Side-chain swaps in a minibinder against a 2Fe-2S protein

The target is a 2Fe-2S iron-sulfur cluster-binding protein from Burkholderiaceae, or possibly one domain of it.

Target sequence: GRFSNFAFDTLQPGHTIDVMTPDGRFFTHLNAEQGQQYLAFSGGSGITPVLAIIKTTLEVEPRSTFTLVYGNRSVDQIMFAEELEDLKNRFMNRFVLYHVLSDDLQDVELFNGVLDQQKCAAFLEQLLPADAIDEAFICGPAPMMDAAEAALKAAGVPPAKVHVERFGTPLPQAGVPPVEITADTPAADLEIVLDGKRRRLRLPYQGVSVLDVGLRAGLALPYACKGGVCCTCRAKVLEGEVKMEKNYTLEEHEVRDGFVLTCQCHPVSEKVVVSYDER

Starting binder, 92 residues: MRFLYPQVDEKNKIVRVNMYDDDGKFLGEPNISKDKKIPPVQILVKGNDKEDIRYRLELYKQLLEFVKKYIKNEDLIKFLEEIIEKLEKRLQ

Predicted starting complex, target first:
């Protein structure tokens, strides 16, 4: 739903309201009388629950500030860019926004790269000492979330103040086992290119995605959501054909150029080659 | 570039200023913190050809002049001077 559809079903008289994101994973106690300092690290589509918390917090707590460090590959990938600028205008210095980009060179080195542990630590050292952070929120790709959580821990932020929301695929239904791949299973020949290395796998036509079969084989493939809402599992089909179940994030030109969300992909052809090394 | 000249606090200290381009788009707000770690100003870079660099240089220079005249924060002045020098070298 829309960002503005958060409900305050559990409002407390006078002092405190409970705020929960639509998926129910972020939770904080807001109080109009308090002045708190909040921090978020976010990446890609992880911005969605984080943005909801930012807006609600700044509306409810007029003496509070919220700093967002938002990592993306490029400017074109920044979700909600216009709304984020509107929030800066509305809340001014109570909303502090930084973009960190890996593919679009910025004027200040702090803003270049990915949100690894060293980068997250640099923002903590330069912006907010650990004892000034009242609550921290983390949502994005799994490597970024692990890095941000590690940076906050290393800076001395108590774990009770750190809130991590992980997007995932829908849980398997009870009693439905994972698809087992045997020599008798009808399958395509899949070749995965990662870091210049090639790995050949059997990929059933149904029941398991390109991403999942690679992960089962021990490949360190990138992913976050497994639900088609982010681009972390993005790869290019070099040979063969696949179908995607869901695609909420790749643009038409990317699909035309052969890019796919491997968490959503199943083979159509007898041979498929995908590369995680393409841009 | 247009500025909203911010209110001062009860100790006559400027606490904010907004930056806008000629089309009214928000460009950023320098942090005028009283501690020594001034958060960097970010003007988001969307392109890096020479015309893009010249445009951002103009914005940084206008901001520097404003900061020198009205805000007078030495750390922010040094930060802006360093960015300007770096970008001028890239145009050569």
């Amino acid at each position: 739903g829309r960002f503005s559809n958060f409900a305050f079903d559990t409002l407390q008289p006078g002092h405190t309201i409970d705020v929960m994101t639509p998926d129910g994973r972020f939770f904080t106690h807001l109080n109009a009388e308090q002045g708190q300092q909040y921090l978020a690290f976010s990446g890609g589509s992880g911005i969605t629950p984080v943005l909801a918390i930012i807006k609600t917090t700044l509306e409810v707590e007029p003496r509070s500030t919220f700093t967002l460090v938002y990592g993306n590959r490029s400017v074109d990938q920044i979700m909600f860019a216009e709304e984020l600028e509107d929030l800066k205008n509305r809340f001014m210095n109570r909303f502090v926004l930084y973009h960190v980009l890996s593919d679009d060179l910025q004027d200040v080195e702090l803003f270049n790269g990915v949100l690894d542990q060293q980068k997250c630590a640099a923002f903590l050292e330069q912006l907010l000492p650990a004892d000034a952070i009242d609550e921290a929120f983390i949502c994005g790709p799994a490597p970024m979330m692990d890095a941000a959580e590690a940076a906050l821990k290393a800076a001395g932020v108590p774990p009770a103040k750190v809130h991590v929301e992980r997007f995932g695929t829908p849980l398997p239904q009870a009693g439905v086992p994972p698809v087992e791949i045997t020599a008798d299973t009808p399958a395509a020949d899949l070749e995965i290119v990662l870091d210049g290395k090639r790995r050949r796998l059997r990929l059933p036509y149904q029941g398991v995605s390109v991403l999942d079969v690679g992960l089962r084989a021990g490949l360190a493939l990138p992913y976050a959501c497994k639900g088609g809402v982010c681009c972390t599992c993005r790869a290019k089909v070099l040979e063969g054909e696949v179908k995607m179940e869901k695609n909420y994030t790749l643009e038409e030109h990317e699909v035309r150029d052969g890019f796919v969300l491997t968490c959503q992909c199943h083979p159509v052809s007898e041979k498929v080659v995908v590369s995680y090394d393409e841009r | 570039m247009r500025f909203l000249y911010p209110q001062v606090d009860e100790k006559n200290k400027i606490v904010r200023v907004n930056m806008y381009d000629d089309d009214g788009k928000f460009l950023g707000e320098p942090n005028i913190s009283k501690d020594k770690k001034i958060p960097p100003v970010q003007i988001l870079v969307k392109g890096n050809d020479k015309e893009d660099i010249r445009y951002r240089l103009e914005l940084y220079k206008q901001l520097l002049e404003f900061v020198k005249k009205y805000i007078k924060n030495e750390d922010l002045i040094k930060f802006l001077e360093e960015i300007i020098e770096k970008l001028e070298k890239r145009l050569q």

Every structure, and every gain, loss or neutral effect described here, is a computational estimate rather than a measurement.

1. The predicted binding call for K25Y/F26L/K37A, against the starting binder as incumbent, is no change. Leucine replaces the F26 ring against the target's K88, while Y25 only grazes target N89. A37 gives up the lysine's hydrogen bond to the target's E125 backbone and most of its contact with Q126, suggesting that these loop contacts are dispensable. The candidate is set aside.

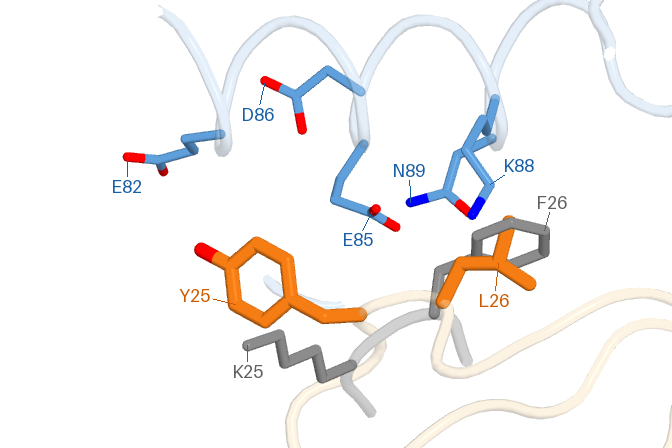
F26L and K25Y near target E85, K88 and N89, with old side chains gray, new ones orange and target residues blue. In every panel, a dashed line is a polar contact in that particular model; a bond that most other predictions lack is treated as absent in the text.

2. Put simply, P39F/N48D/R90K is expected to leave the binder sticking about as before. The pose shifts, D48 loses the asparagine's hydrogen bond to the target's L105 backbone, and the binder's I83 leaves target V108. Positions 39 and 90 are marginal contacts at most, before and after. The incumbent stays.

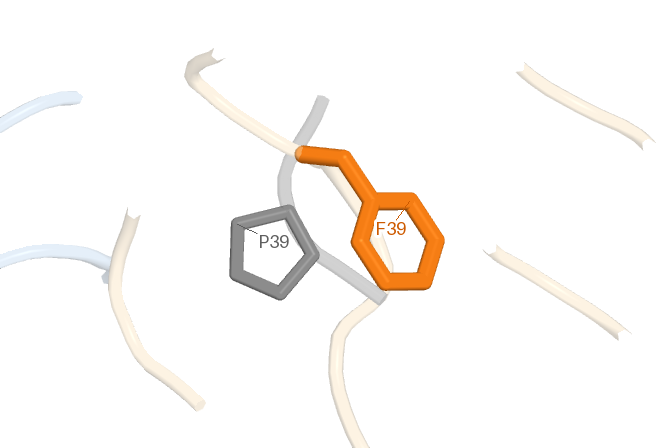
P39F, with no target residue close enough to be drawn.

3. If N18Q/K37Y/Y60R is introduced, binding is predicted to weaken sharply. The candidate has no reliable pose, so only the old contacts can be read. N18 has no steady partner and K37 has already tolerated alanine, which makes Y60R the likeliest cause: it removes a ring that lies against and hydrogen-bonds to the target's D107.

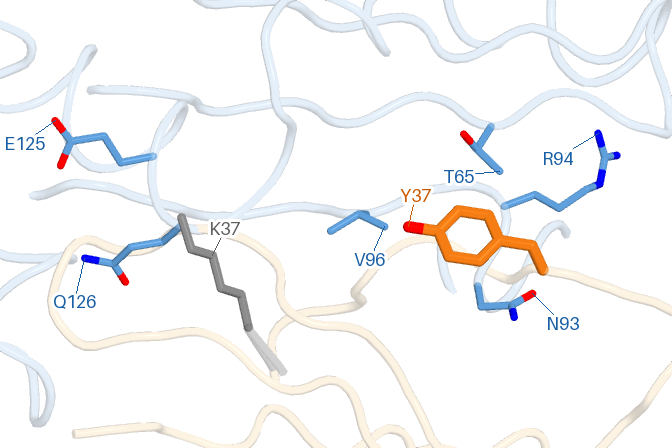
K37Y near target E125 and Q126.

4. The computed outcome of Y20S/E29T/I43L for target engagement is no change. In a shifted pose, T29 hydrogen-bonds through its backbone to the target's E85 and K88, where the glutamate only brushes K88. S20 loses a faint touch on target N89, and position 43 remains peripheral. The new bonds bring no net benefit, and the incumbent stands.

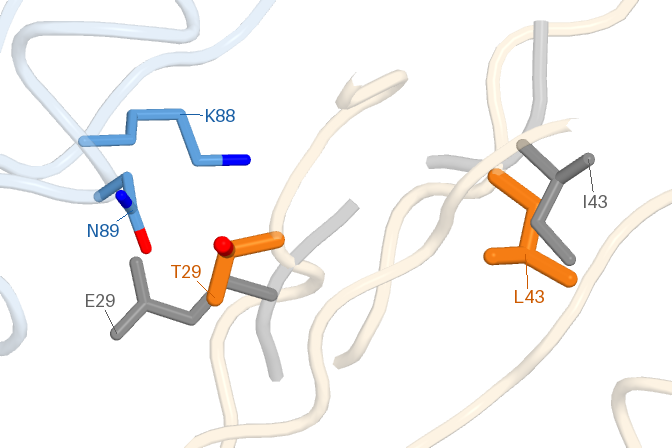
E29T and I43L, with target K88 and N89.

5. R16Y/R56F greatly weakens predicted binding, and no dependable complex emerges. In the incumbent, R16 rests on the target's M92, and R56, on the first helix, forms a salt bridge with target D107. Phenylalanine offers that carboxylate neither charge nor a hydrogen bond, a plausible cause of the loss, although the swaps are not separated.

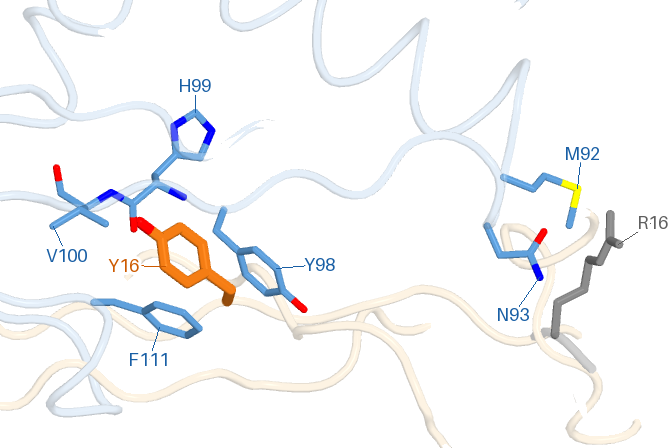
R16Y near target M92 and N93.

6. P40G/Q42N is binding-neutral in the model and is not kept. Glycine removes the proline's packing on the target's F111. The shorter amide at 42 still touches F111, but moves its hydrogen bond from the target's H99 backbone to that of L97 and leans on Y98. Elsewhere, the binder gains contact with target N93 and L127 and loses some with V75 and V108, perhaps an even trade.

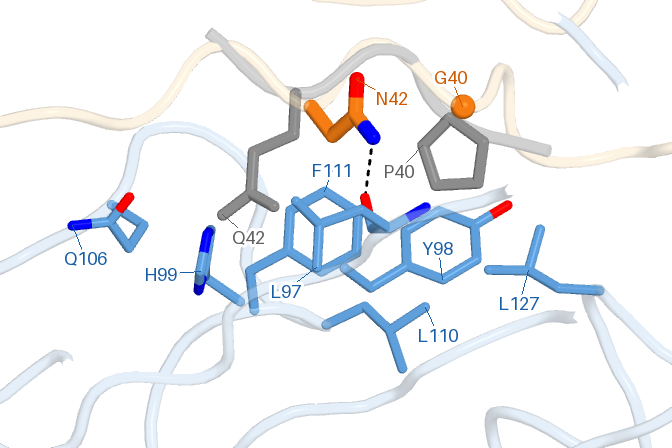
Q42N and P40G beside target L97, Y98, H99 and F111.

7. For R16N/F26W, the predicted call is no change, and the incumbent remains. Tryptophan lies on the target's K88, as phenylalanine and leucine do, so this site seems to accept various nonpolar shapes. N16 leaves target M92, which the binder's Q7 picks up, while binder N31 reaches target Y98. That R16 can be replaced points further toward R56F in candidate 5.

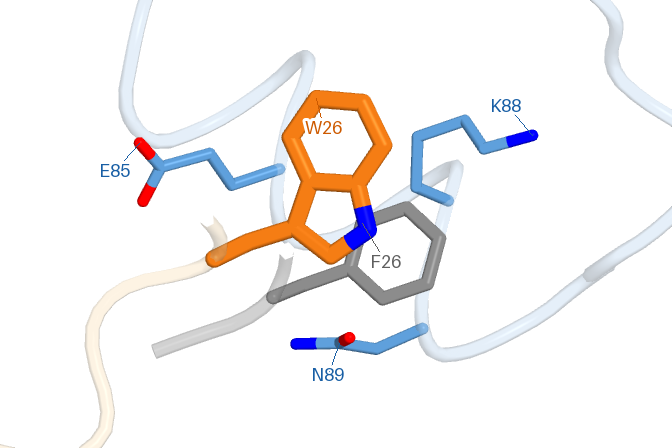
F26W beside target E85, K88 and N89.

8. In short, Q7Y/V45I/N48D is expected to make the binder stick less tightly. Y7 has no steady partner, and D48 again drops the bond to target L105, a loss tolerated in candidate 2. I45 keeps the valine's backbone hydrogen bond and packing with target Q106 but also presses on D107. Crowding there may outweigh a new salt bridge from binder K46 to target D76.

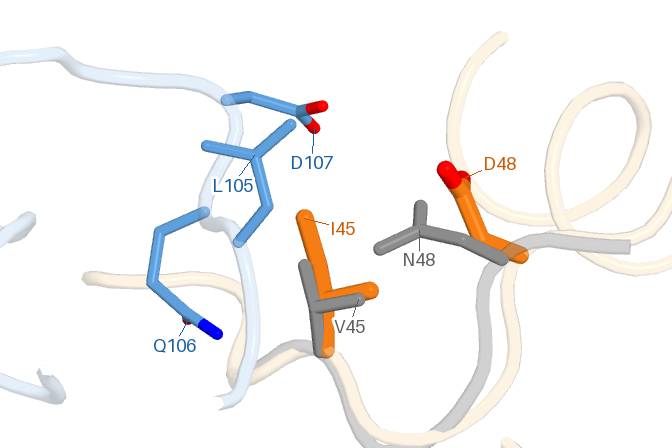
V45I and N48D beside target L105, Q106 and D107.

9. With L44N/N48V/Y60H introduced, binding is predicted to fall steeply, and the pose becomes uncertain. Asparagine puts a polar group where leucine covers the target's V75 and H99, and valine cannot make the side-chain bond of N48. Histidine may be too short to replace Y60 at target D107. Both Y60 swaps accompany large losses, though neither is tested alone.

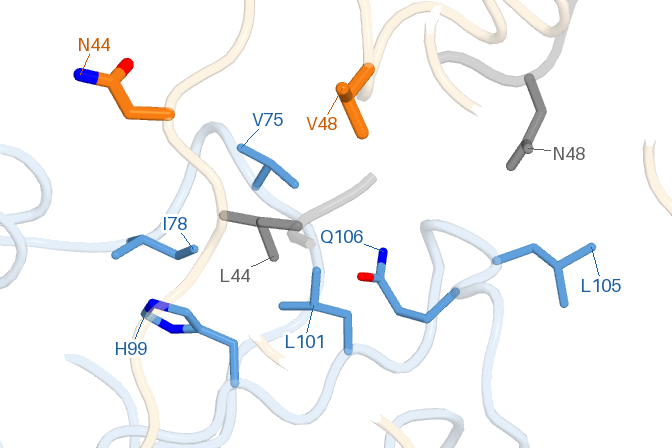
L44N and N48V near target V75, H99 and L105.

10. The computed result of I43H/V45W/R56Y is a large loss, with no trustworthy pose. I43 barely meets the target, but tryptophan adds considerable bulk where V45 fits against target Q106, and tyrosine removes the R56 salt bridge to target D107. Either could disrupt binding along this target loop.

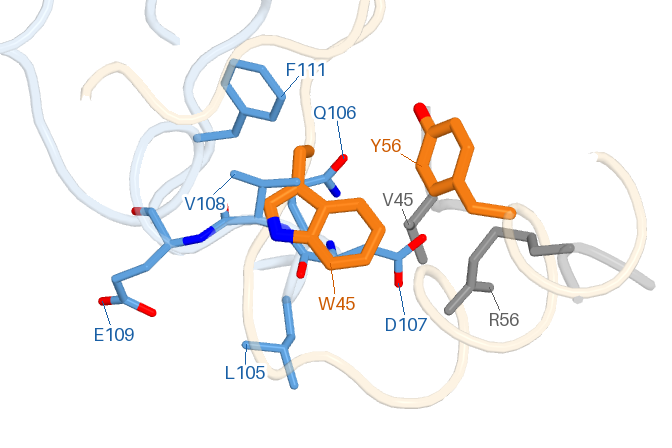
V45W and R56Y near target Q106, D107 and V108.

11. N18P/S33H improves predicted binding, and this candidate becomes the incumbent. Proline rests on the target's M92, a nonpolar contact that the asparagine lacks, while position 33 stays uninvolved. The pose shifts, bringing binder Q7, K36 and I38 onto target M92, Q126 and L110, respectively, as contacts with V75, L105 and V108 lapse. Proline may also stiffen its loop, but the credit belongs to the pair.

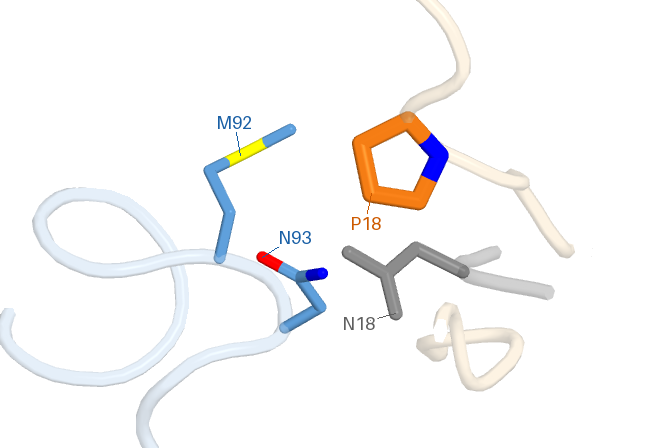
N18P beside target M92 and N93.

12. V17A/K25R/D35R is a predicted gain for binding, and is carried forward. Unlike the lysine, R25 lies along the target's E85 and forms a salt bridge with D86, an acidic patch suited to its guanidinium group. A17 has no steady contact, and R35 skims target P129. As the pose moves, binder F26 settles on target K88 and hydrogen-bonds through its backbone to K88 and N89. P18 leaves target M92, so that contact appears inessential.

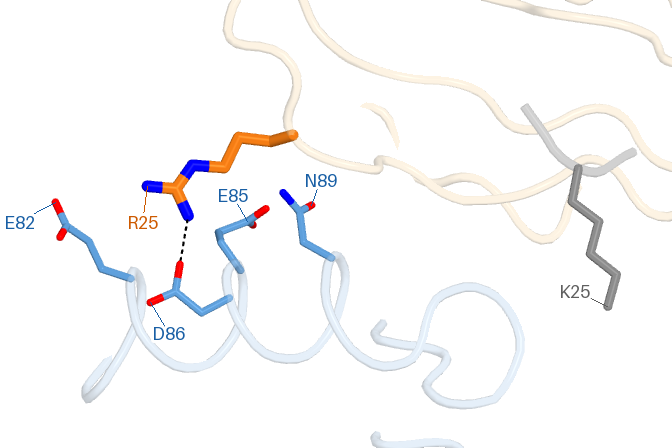
K25R beside target E82, E85, D86 and N89.

13. The modelled call for Q42L/V45S is a large loss. Leucine touches the target's Y98 and F111 but cannot reproduce the glutamine's hydrogen bond to the H99 backbone. Serine keeps the contacts with target Q106, though with less nonpolar surface. The pose shifts, binder R25 leaves the acidic patch, F26 loses its bond to target K88, and binder R16 approaches that lysine's like charge. The missing amide may let the binder slip.

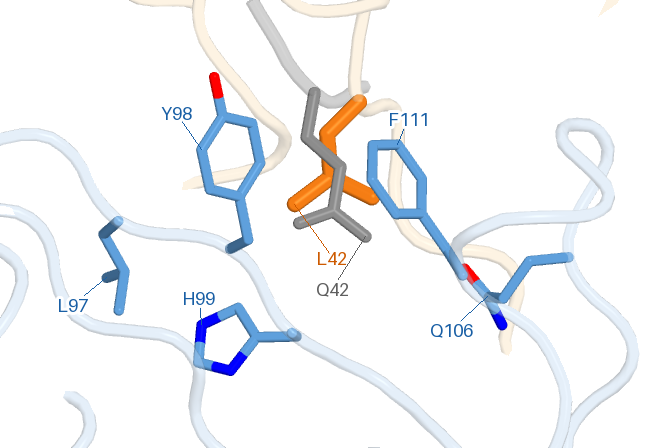
Q42L beside target Y98, H99 and F111.

14. Stated simply, E29D/P40G/V45I is expected to loosen the binder's hold greatly. In the incumbent, E29 hydrogen-bonds to the target's N93 and the P40 backbone to target Y98. The shorter aspartate hardly reaches N93, G40 has no steady contact, and I45 again extends onto target D107. In the shifted pose, R25 loses its partners and F26 its bond to target K88. Several small disturbances may be adding up.

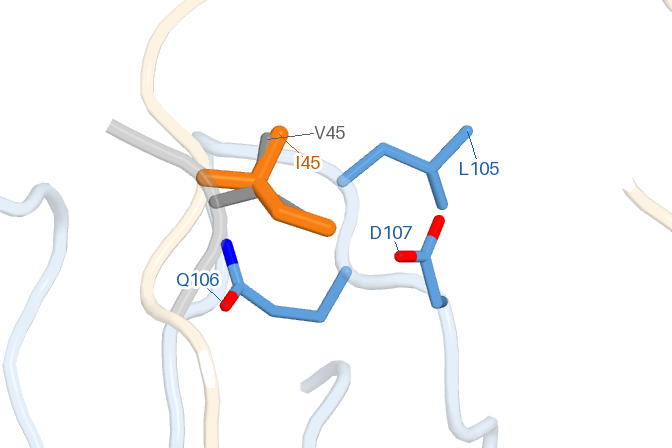
V45I beside target L105, Q106 and D107.

15. If R25K/Q42N/V45I is introduced, predicted binding drops sharply. Lysine fails to hold the target's E85 and D86, and neighbouring F26 loses its backbone bonds to target K88 and N89. N42 preserves the hydrogen bond to target H99, whereas I45 once more meets target D107. Every candidate carrying V45I fares worse, which implicates the extra bulk without isolating it.

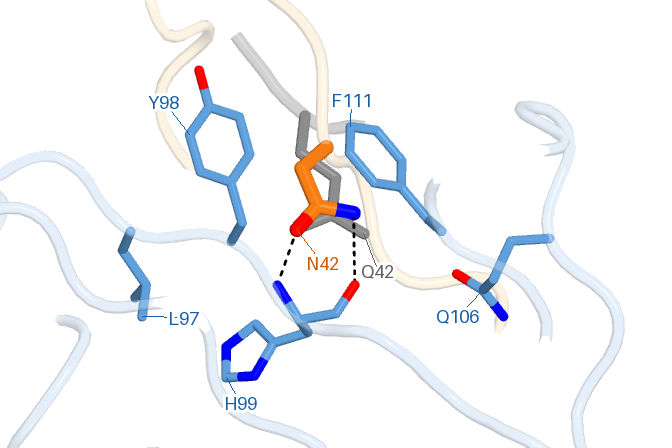
Q42N beside target Y98, H99 and F111.

16. The computed outcome of P40D/L44M/F79Y is an improvement, giving a new incumbent. D40 trades the proline's backbone bond to target Y98 for packing on V96. M44 and Y79 retain their predecessors' contacts with target H99 and V108, respectively. Binder I38 now nestles against target Y98 and Q126, and K37 forms a backbone-to-backbone bond with Q126. This closer fit may explain the gain, which comes even though R25 loses its contacts with target E85 and D86.

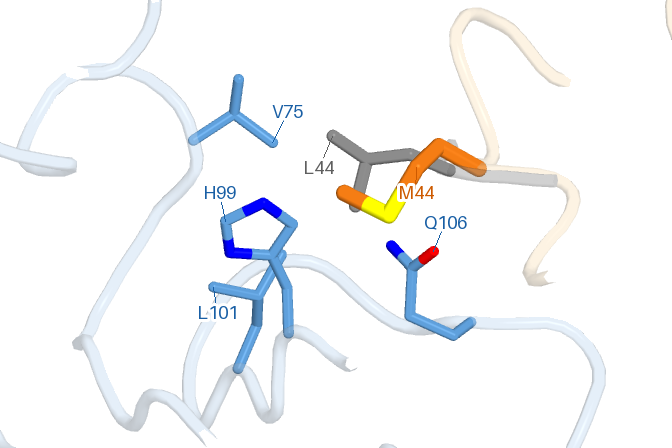
L44M beside target V75, H99, L101 and Q106.

The best design is candidate 16, which combines N18P/S33H, V17A/K25R/D35R and P40D/L44M/F79Y. It is predicted to bind far better than the start, with a confidently modelled interface.

Final binder: MRFLYPQVDEKNKIVRAPMYDDDGRFLGEPNIHKRKKIPDVQIMVKGNDKEDIRYRLELYKQLLEFVKKYIKNEDLIKYLEEIIEKLEKRLQ

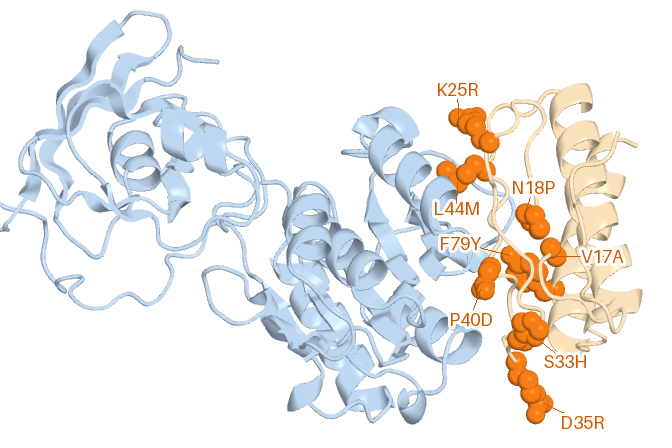
The final complex, with the target pale blue, the binder pale orange and side chains that differ from the start as orange spheres.

Although no swap is tested alone, the predictions favor a binder that holds the target's Q106–V108 loop. Target D107 appears to want a positive charge at binder position 56 and a hydrogen-bonding tyrosine at 60, with L87 alongside. Target V108 takes an aromatic ring at 79, supported by I83. At binder position 45, valine is preferred against target Q106, since larger and more polar replacements all accompany losses.

Along the target's Y98–H99 strand, the predictions favor an amide at binder position 42, preferably glutamine, and leucine or methionine at 44. The binder's 36–40 loop is best seated closely, with nonpolar I38 against target Y98, L110, Q126 and L127. Binder position 26 suits a nonpolar side chain on target K88, with its backbone free to bond to K88 and N89. Arginine at 25 can reach target D86, but the best design does without that salt bridge. The changes to avoid are replacing binder R56, Y60 or V45, removing the amide at 42 and, less certainly, making 44 polar.